Engineer: What is the target, and where does the binder sit?

Analyst: It is TsaE, a bacterial protein involved in making the tRNA modification threonylcarbamoyladenosine. A 66-residue minibinder covers an exposed loop and parts of the neighboring strands and helices. All structures and binding outcomes here are computer predictions, not measurements.

Engineer: The target sequence is: MTITTHSAEKTKRVAADLAKTLRGGEVIALEGELGAGKTTFTQGLCEALGVTDTVTSPTFAIMNVYQGRFRVVHLDVYRLKSTREIAMLGLEDYLGAKDTVTLIEWPGAVDGVEWKPNATVRLASLSATDRTIEIDYGNGGRAVSTDDGDDGGTDALA

The starting binder is: GPHYPVQLIFPVPPTKQHVADAYEEFPEAVDPAVYRQLQATDDEQEIKRLIFILNQQFDRWVEENQ

The two are predicted to dock like this:
């Protein structure tokens, strides 16, 4: 699914619509160049989940943790050099936890790490104000499973 | 702590080298005085506060330049 947006507010609305589908435990990959709208998208998602803290890029922090309807772990692995550095983040308590949603910027930065995202959000700049947002429910996503046996493979929004 | 509205909590703090690498890529995005304070301190709480400031400056710079 590909959506064109003409403002930050509309980018946040797309993120809010994604937030309605979340049940807890999701891993979401965020892809896009600097300024493509990843932080704006994350702000919209967090806002829809009831996060009241200031949401900022994890560029200098590597990982930010917020609390709303779910715990939101927002991380940027661009500057990490190895699987050892990834392991040092201690993500085993977060990834897949039912009370947690994890957002990963630059998921392909470190070879040998398999994130298994439920969805990949690809943002691109078309102009100063226009973005494209592509949402792909990937191999780990519930929406693409044919053997789930549940009502169409995706649980109802909570 | 008992509340998770605080985004300054890092499970594993970034190393000063990770912060230096980010600063070198985006030197115009942040106040070099804040970066120098960060490099001069070993106090964990001060490090967390300074990293939060750097990220807020970075976000503003991105908005103004993208």
């Amino acid at each position: 699914m590909t959506i064109t947006t003409h403002s930050a507010e509309k980018t946040k609305r797309v993120a809010a619509d994604l937030a309605k589908t979340l049940r807890g435990g999701e891993v979401i990959a965020l892809e896009g160049e600097l300024g493509a709208g990843k932080t704006t998208f994350t702000q919209g998602l967090c806002e829809a989940l009831g996060v009241t803290d200031t949401v900022t890029s994890p560029t200098f922090a590597i990982m930010n943790v917020y609390q709303g309807r779910f715990r939101v772990v927002h991380l940027d692995v661009y500057r990490l050099k190895s699987t050892r550095e990834i392991a040092m983040l201690g993500l085993e308590d977060y990834l897949g936890a039912k009370d947690t949603v994890t957002l990963i910027e630059w998921p392909g930065a470190v070879d040998g790490v398999e994130w298994k995202p439920n969805a990949t959000v690809r943002l691109a700049s078309l102009s100063a104000t226009d973005r494209t947002i592509e949402i792909d429910y990937g191999n780990g996503g519930r929406a693409v499973s044919t053997d789930d046996g549940d009502d169409g493979g995706t649980d109802a929004l909570a | 702590g008992p509340h998770y509205p605080v985004q300054l909590i890092f499970p594993v703090p970034p190393t000063k080298q990770h912060v230096a690498d980010a600063y070198e890529e985006f030197p115009e995005a942040v106040d070099p005085a804040v970066y120098r304070q960060l490099q001069a301190t070993d106090d964990e709480q001060e490090i967390k506060r300074l990293i939060f400031i750097l990220n807020q400056q970075f976000d503003r710079w991105v908005e103004e330049n993208q």

Each candidate is compared with the parent, the best design so far. Is the binder's A22V variant predicted to bind more strongly?

Analyst: Yes, it appears to, and it becomes the parent. Like alanine, Val22 in the first helix touches target Phe60 and Arg79, but probably fills the space better. Binder His18 also gains a hydrogen bond to the Phe60 backbone, and binder Asp59 adds one to target Ser57.

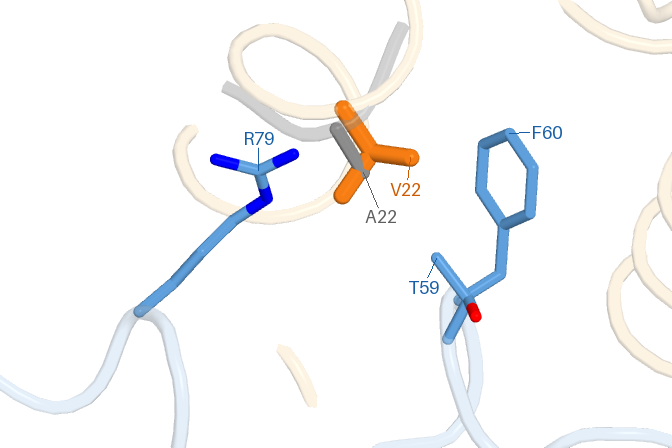
A22V beside target Thr59, Phe60 and Arg79, with the old side chain gray, the new one orange and target residues blue. Throughout, dashed lines are the polar contacts of just the one model drawn; a bond that most other predictions lack is treated as absent in the text.

Engineer: True or false: P5S+V22W would favor binding.

Analyst: False; it is predicted to disfavor binding heavily, leaving no reliable complex. Binder Pro5, in a loop, only grazes target Asp53, whereas Val22 sits against Phe60 and Arg79. Tryptophan may be too bulky there, though either mutation could be responsible.

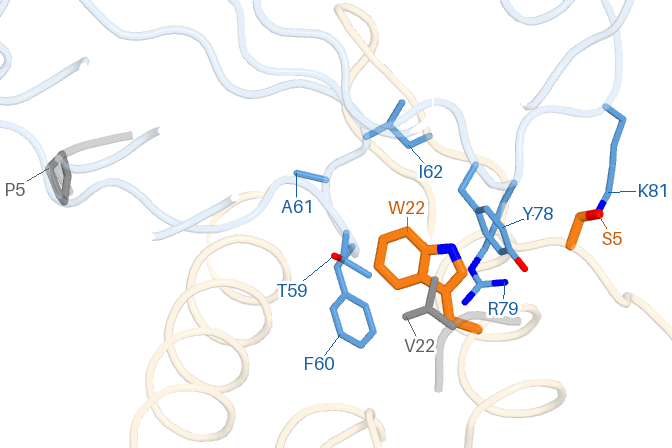
P5S+V22W overlaid on the parent's pose, near target Phe60, Ile62 and Arg79.

Engineer: True or false: D59F binds less tightly than the parent.

Analyst: True, far less tightly in the model, with no dependable placement. Binder Asp59, in the third helix, touches target Thr56 and hydrogen-bonds to Ser57, including its backbone. A phenylalanine ring cannot replace those bonds.

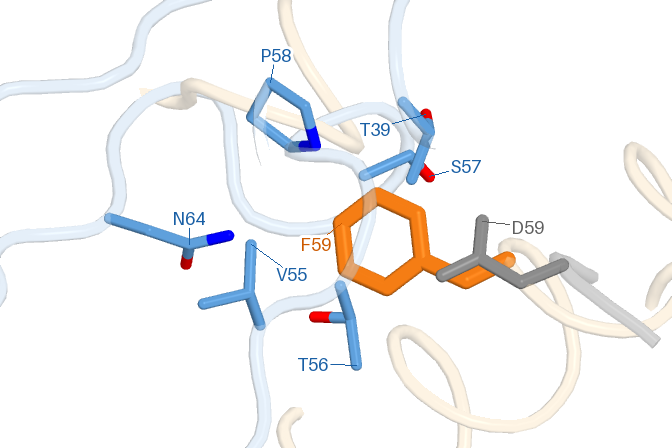
D59F overlaid on the parent's pose, near target Thr56, Ser57 and Pro58.

Engineer: Is the interaction likely to be reinforced by P14A?

Analyst: No, it is likely badly undermined, and the docking becomes uncertain. Binder Pro14, in the first helix, rests on target Ala61 and Ile62. Alanine may sacrifice both that packing and proline's backbone rigidity.

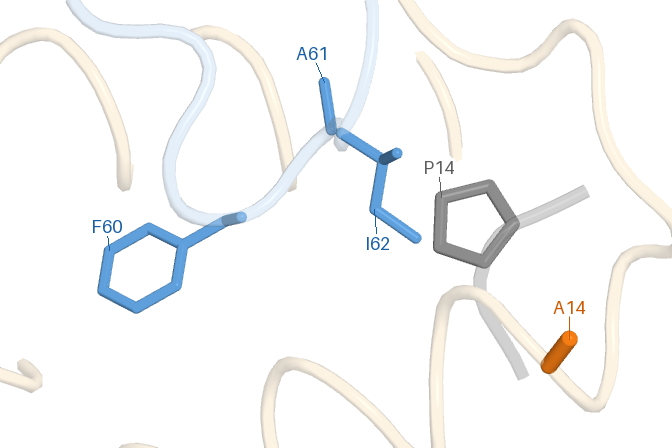
P14A beside target Phe60, Ala61 and Ile62.

Engineer: Should V22M be considered a gain-of-binding variant?

Analyst: No, predicted binding falls sharply, and no convincing complex forms. Methionine is hydrophobic but longer than valine, which suggests that the space by target Phe60 and Arg79 suits a compact side chain.

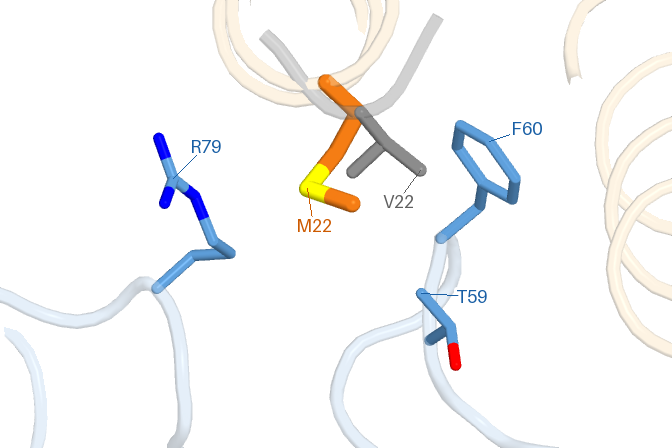
V22M beside target Thr59, Phe60 and Arg79.

Engineer: Is N55D predicted to bind more strongly?

Analyst: No, it appears far weaker, with no trustworthy placement. Binder Asn55, in the third helix, lies against target Phe60 and hydrogen-bonds to the backbone of Ser57 and Phe60. Aspartate keeps the shape but loses the amide donor and adds a charge, probably a poor match for that backbone.

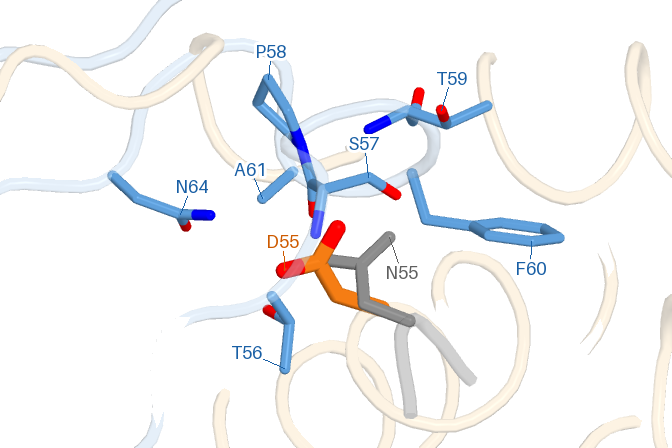
N55D overlaid on the parent's pose, near target Ser57, Thr59 and Phe60.

Engineer: True or false: F26I+L54F would favor binding.

Analyst: False; modelled binding suffers greatly, and the binder's position is unresolved. Its loop residue Phe26 normally meets target Leu34, while Leu54 in its third helix meets Phe60. Both replacements stay hydrophobic, so shape may be the problem, but their effects cannot be separated.

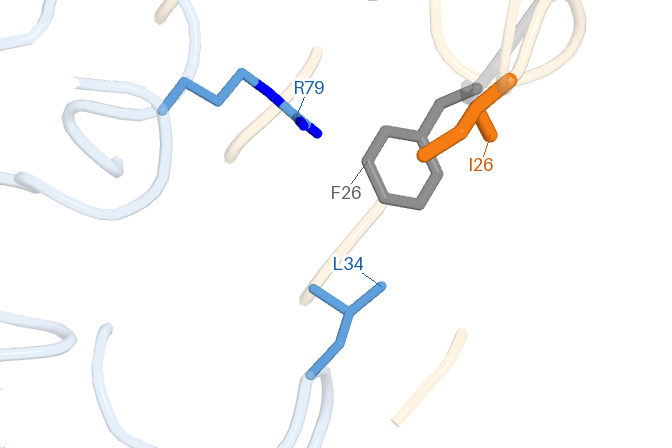
F26I, from F26I+L54F, overlaid on the parent's pose near target Leu34 and Arg79.

Engineer: True or false: F58V binds less tightly than the parent.

Analyst: True, it is expected to bind much less tightly, without a credible docked structure. The ring of binder Phe58 reaches from the third helix across target Leu34, Thr59 and Phe60. Valine is probably too short to span them.

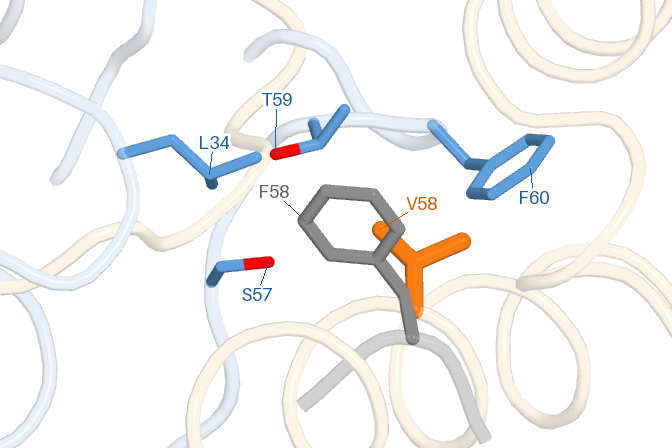
F58V overlaid on the parent's pose, near target Leu34, Thr59 and Phe60.

Engineer: Is the interaction likely to be reinforced by L8I+N55H?

Analyst: No, it is likely severely weakened, and no clear binding mode emerges. Binder Leu8, in a loop, touches target Asn64. Histidine may not reproduce Asn55's backbone hydrogen bonds, although isoleucine could contribute to the loss.

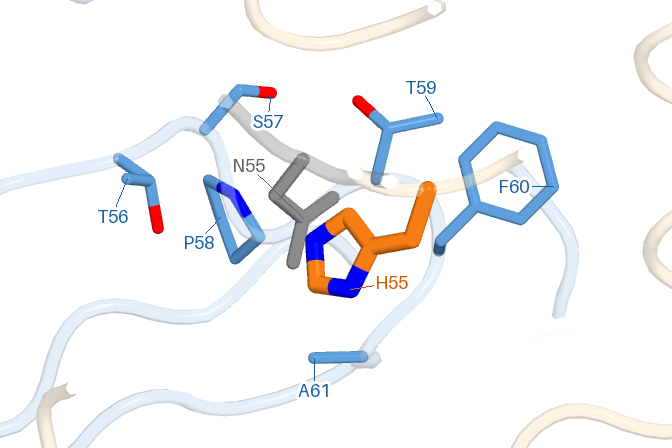
N55H, from L8I+N55H, beside target Ser57, Thr59 and Phe60.

Engineer: Should V22A+F58H be considered a gain-of-binding variant?

Analyst: No, it loses much of its computed binding and has no settled position. The starting binder docks with Ala22, so suspicion falls on His58, a smaller, more polar ring facing target Leu34, Thr59 and Phe60.

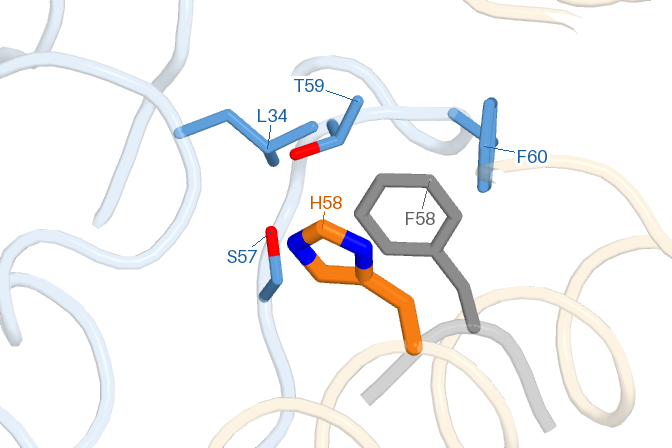
F58H, from V22A+F58H, beside target Leu34, Thr59 and Phe60.

Engineer: Is N55L predicted to bind more strongly?

Analyst: No, it appears much weaker, again without a reliable complex. Leucine is close to asparagine in size, but its side chain cannot hydrogen-bond to the target backbone at Ser57 and Phe60. Together with N55D, this suggests the amide itself matters.

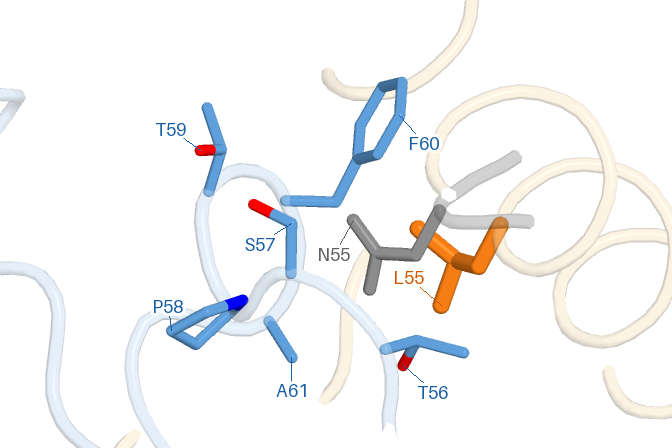
N55L beside target Ser57, Thr59 and Phe60.

Engineer: True or false: Q7E+I9V would favor binding.

Analyst: True, according to the prediction, and both mutations join the parent. They lie in the binder's N-terminal loop. Glu7 brushes target Val65 just as glutamine does, while the smaller Val9 trades isoleucine's packing on Val65 for light contact with Met63 and Val65. These contacts do not explain the gain, and neither mutation can be credited alone.

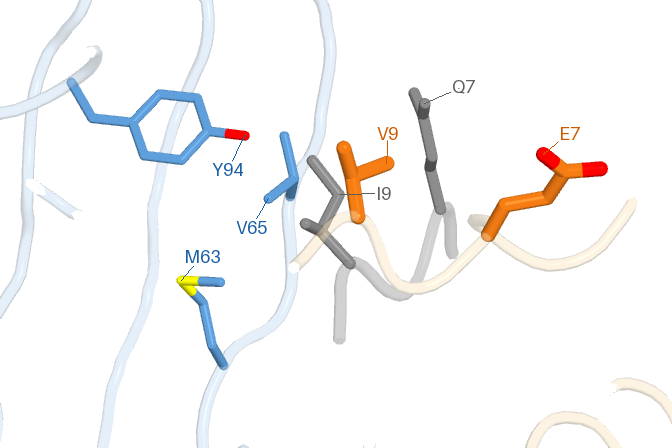
Q7E+I9V beside target Met63, Val65 and Tyr94.

Engineer: True or false: T15V binds less tightly than the parent.

Analyst: False; it is predicted to bind far more tightly and becomes the parent. Neither threonine nor valine at this first-helix position touches the target consistently, but the binder shifts. Its Pro5 gains a backbone-to-backbone hydrogen bond with target Val65 and contact with Tyr66, and its Val6 meets Ala61. Meanwhile, binder Pro14 leaves Ala61 and Ile62, and His18 loses its bond to the Phe60 backbone. Replacing a hydroxyl with a methyl seems to act indirectly, perhaps by reseating the N-terminal loop.

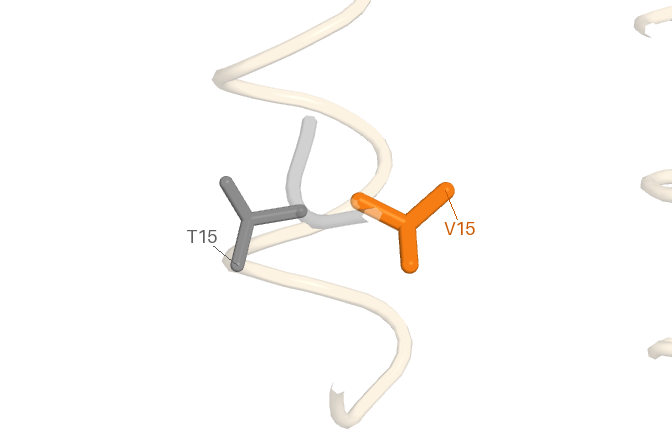
T15V, with no target residue close enough to be drawn.

Engineer: Is the interaction likely to be reinforced by V9L+L54M?

Analyst: No, it is likely undermined. Binder Val9 now rests on target Met63 and Leu89, and leucine keeps both while adding Ile62. Met54 still meets Phe60, and binder Asn55 picks up target Pro58. Extra contacts need not mean a better fit, and they do not reveal which mutation is costly.

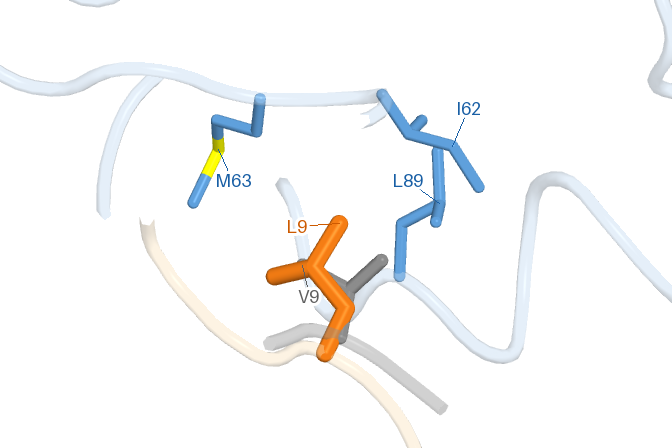
V9L, from V9L+L54M, beside target Ile62, Met63 and Leu89.

Engineer: Should L54K be considered a gain-of-binding variant?

Analyst: No, predicted binding drops steeply, with no believable placement. Binder Leu54 offers a nonpolar surface to target Phe60, and lysine probably brings an unwelcome charge into that cluster.

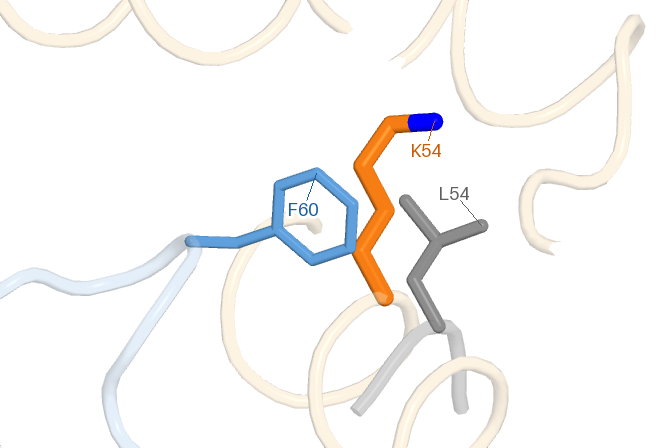
L54K beside target Phe60.

Engineer: Is F26A predicted to bind more strongly?

Analyst: No, it appears far weaker. Phe26 covers target Leu34, whereas alanine makes no consistent target contact, and binder Val22 also loses touch with Thr59. The ring probably helps hold this edge of the interface in place.

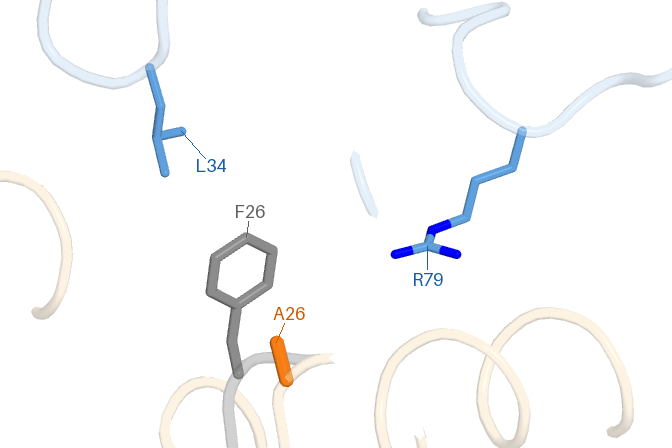
F26A near target Leu34 and Arg79.

Engineer: Which design comes out best overall?

Analyst: The one carrying Q7E+I9V+T15V+A22V, predicted to bind far better than the start, with a confidently modelled interface. Its sequence is: GPHYPVELVFPVPPVKQHVADVYEEFPEAVDPAVYRQLQATDDEQEIKRLIFILNQQFDRWVEENQ

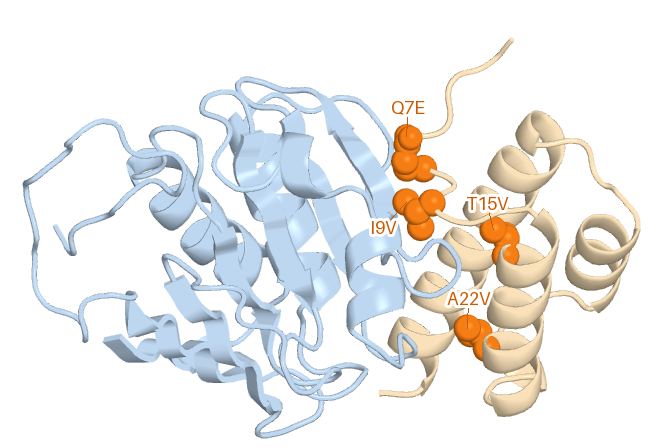
The final complex, with the target pale blue, the binder pale orange and side chains that differ from the start shown as orange spheres.

Engineer: What does this target want from a binder?

Analyst: The predictions favor a close hydrophobic fit around target Phe60 and Leu34: compact valine at binder position 22, leucine at 54, and phenylalanine at 26 and 58. They also favor Asn55 and Asp59 as hydrogen-bonding partners for the target loop around Ser57.

In the best model, binder Pro5 and Glu7 pair through their backbones with target Val65 and Met63. Binder Val9 and Phe10 cover the hydrophobic patch around target Leu89, and Glu25 forms a salt bridge with target Arg79, though these roles are not individually tested. Val15 is favored despite lying off the interface, and Pro14 is worth keeping, with the caveat that its evidence predates the shift.

The predictions argue against long or bulky side chains at binder position 22, smaller ones at 26 or 58, lysine at 54, and replacements that give up the hydrogen bonds at 55 or 59.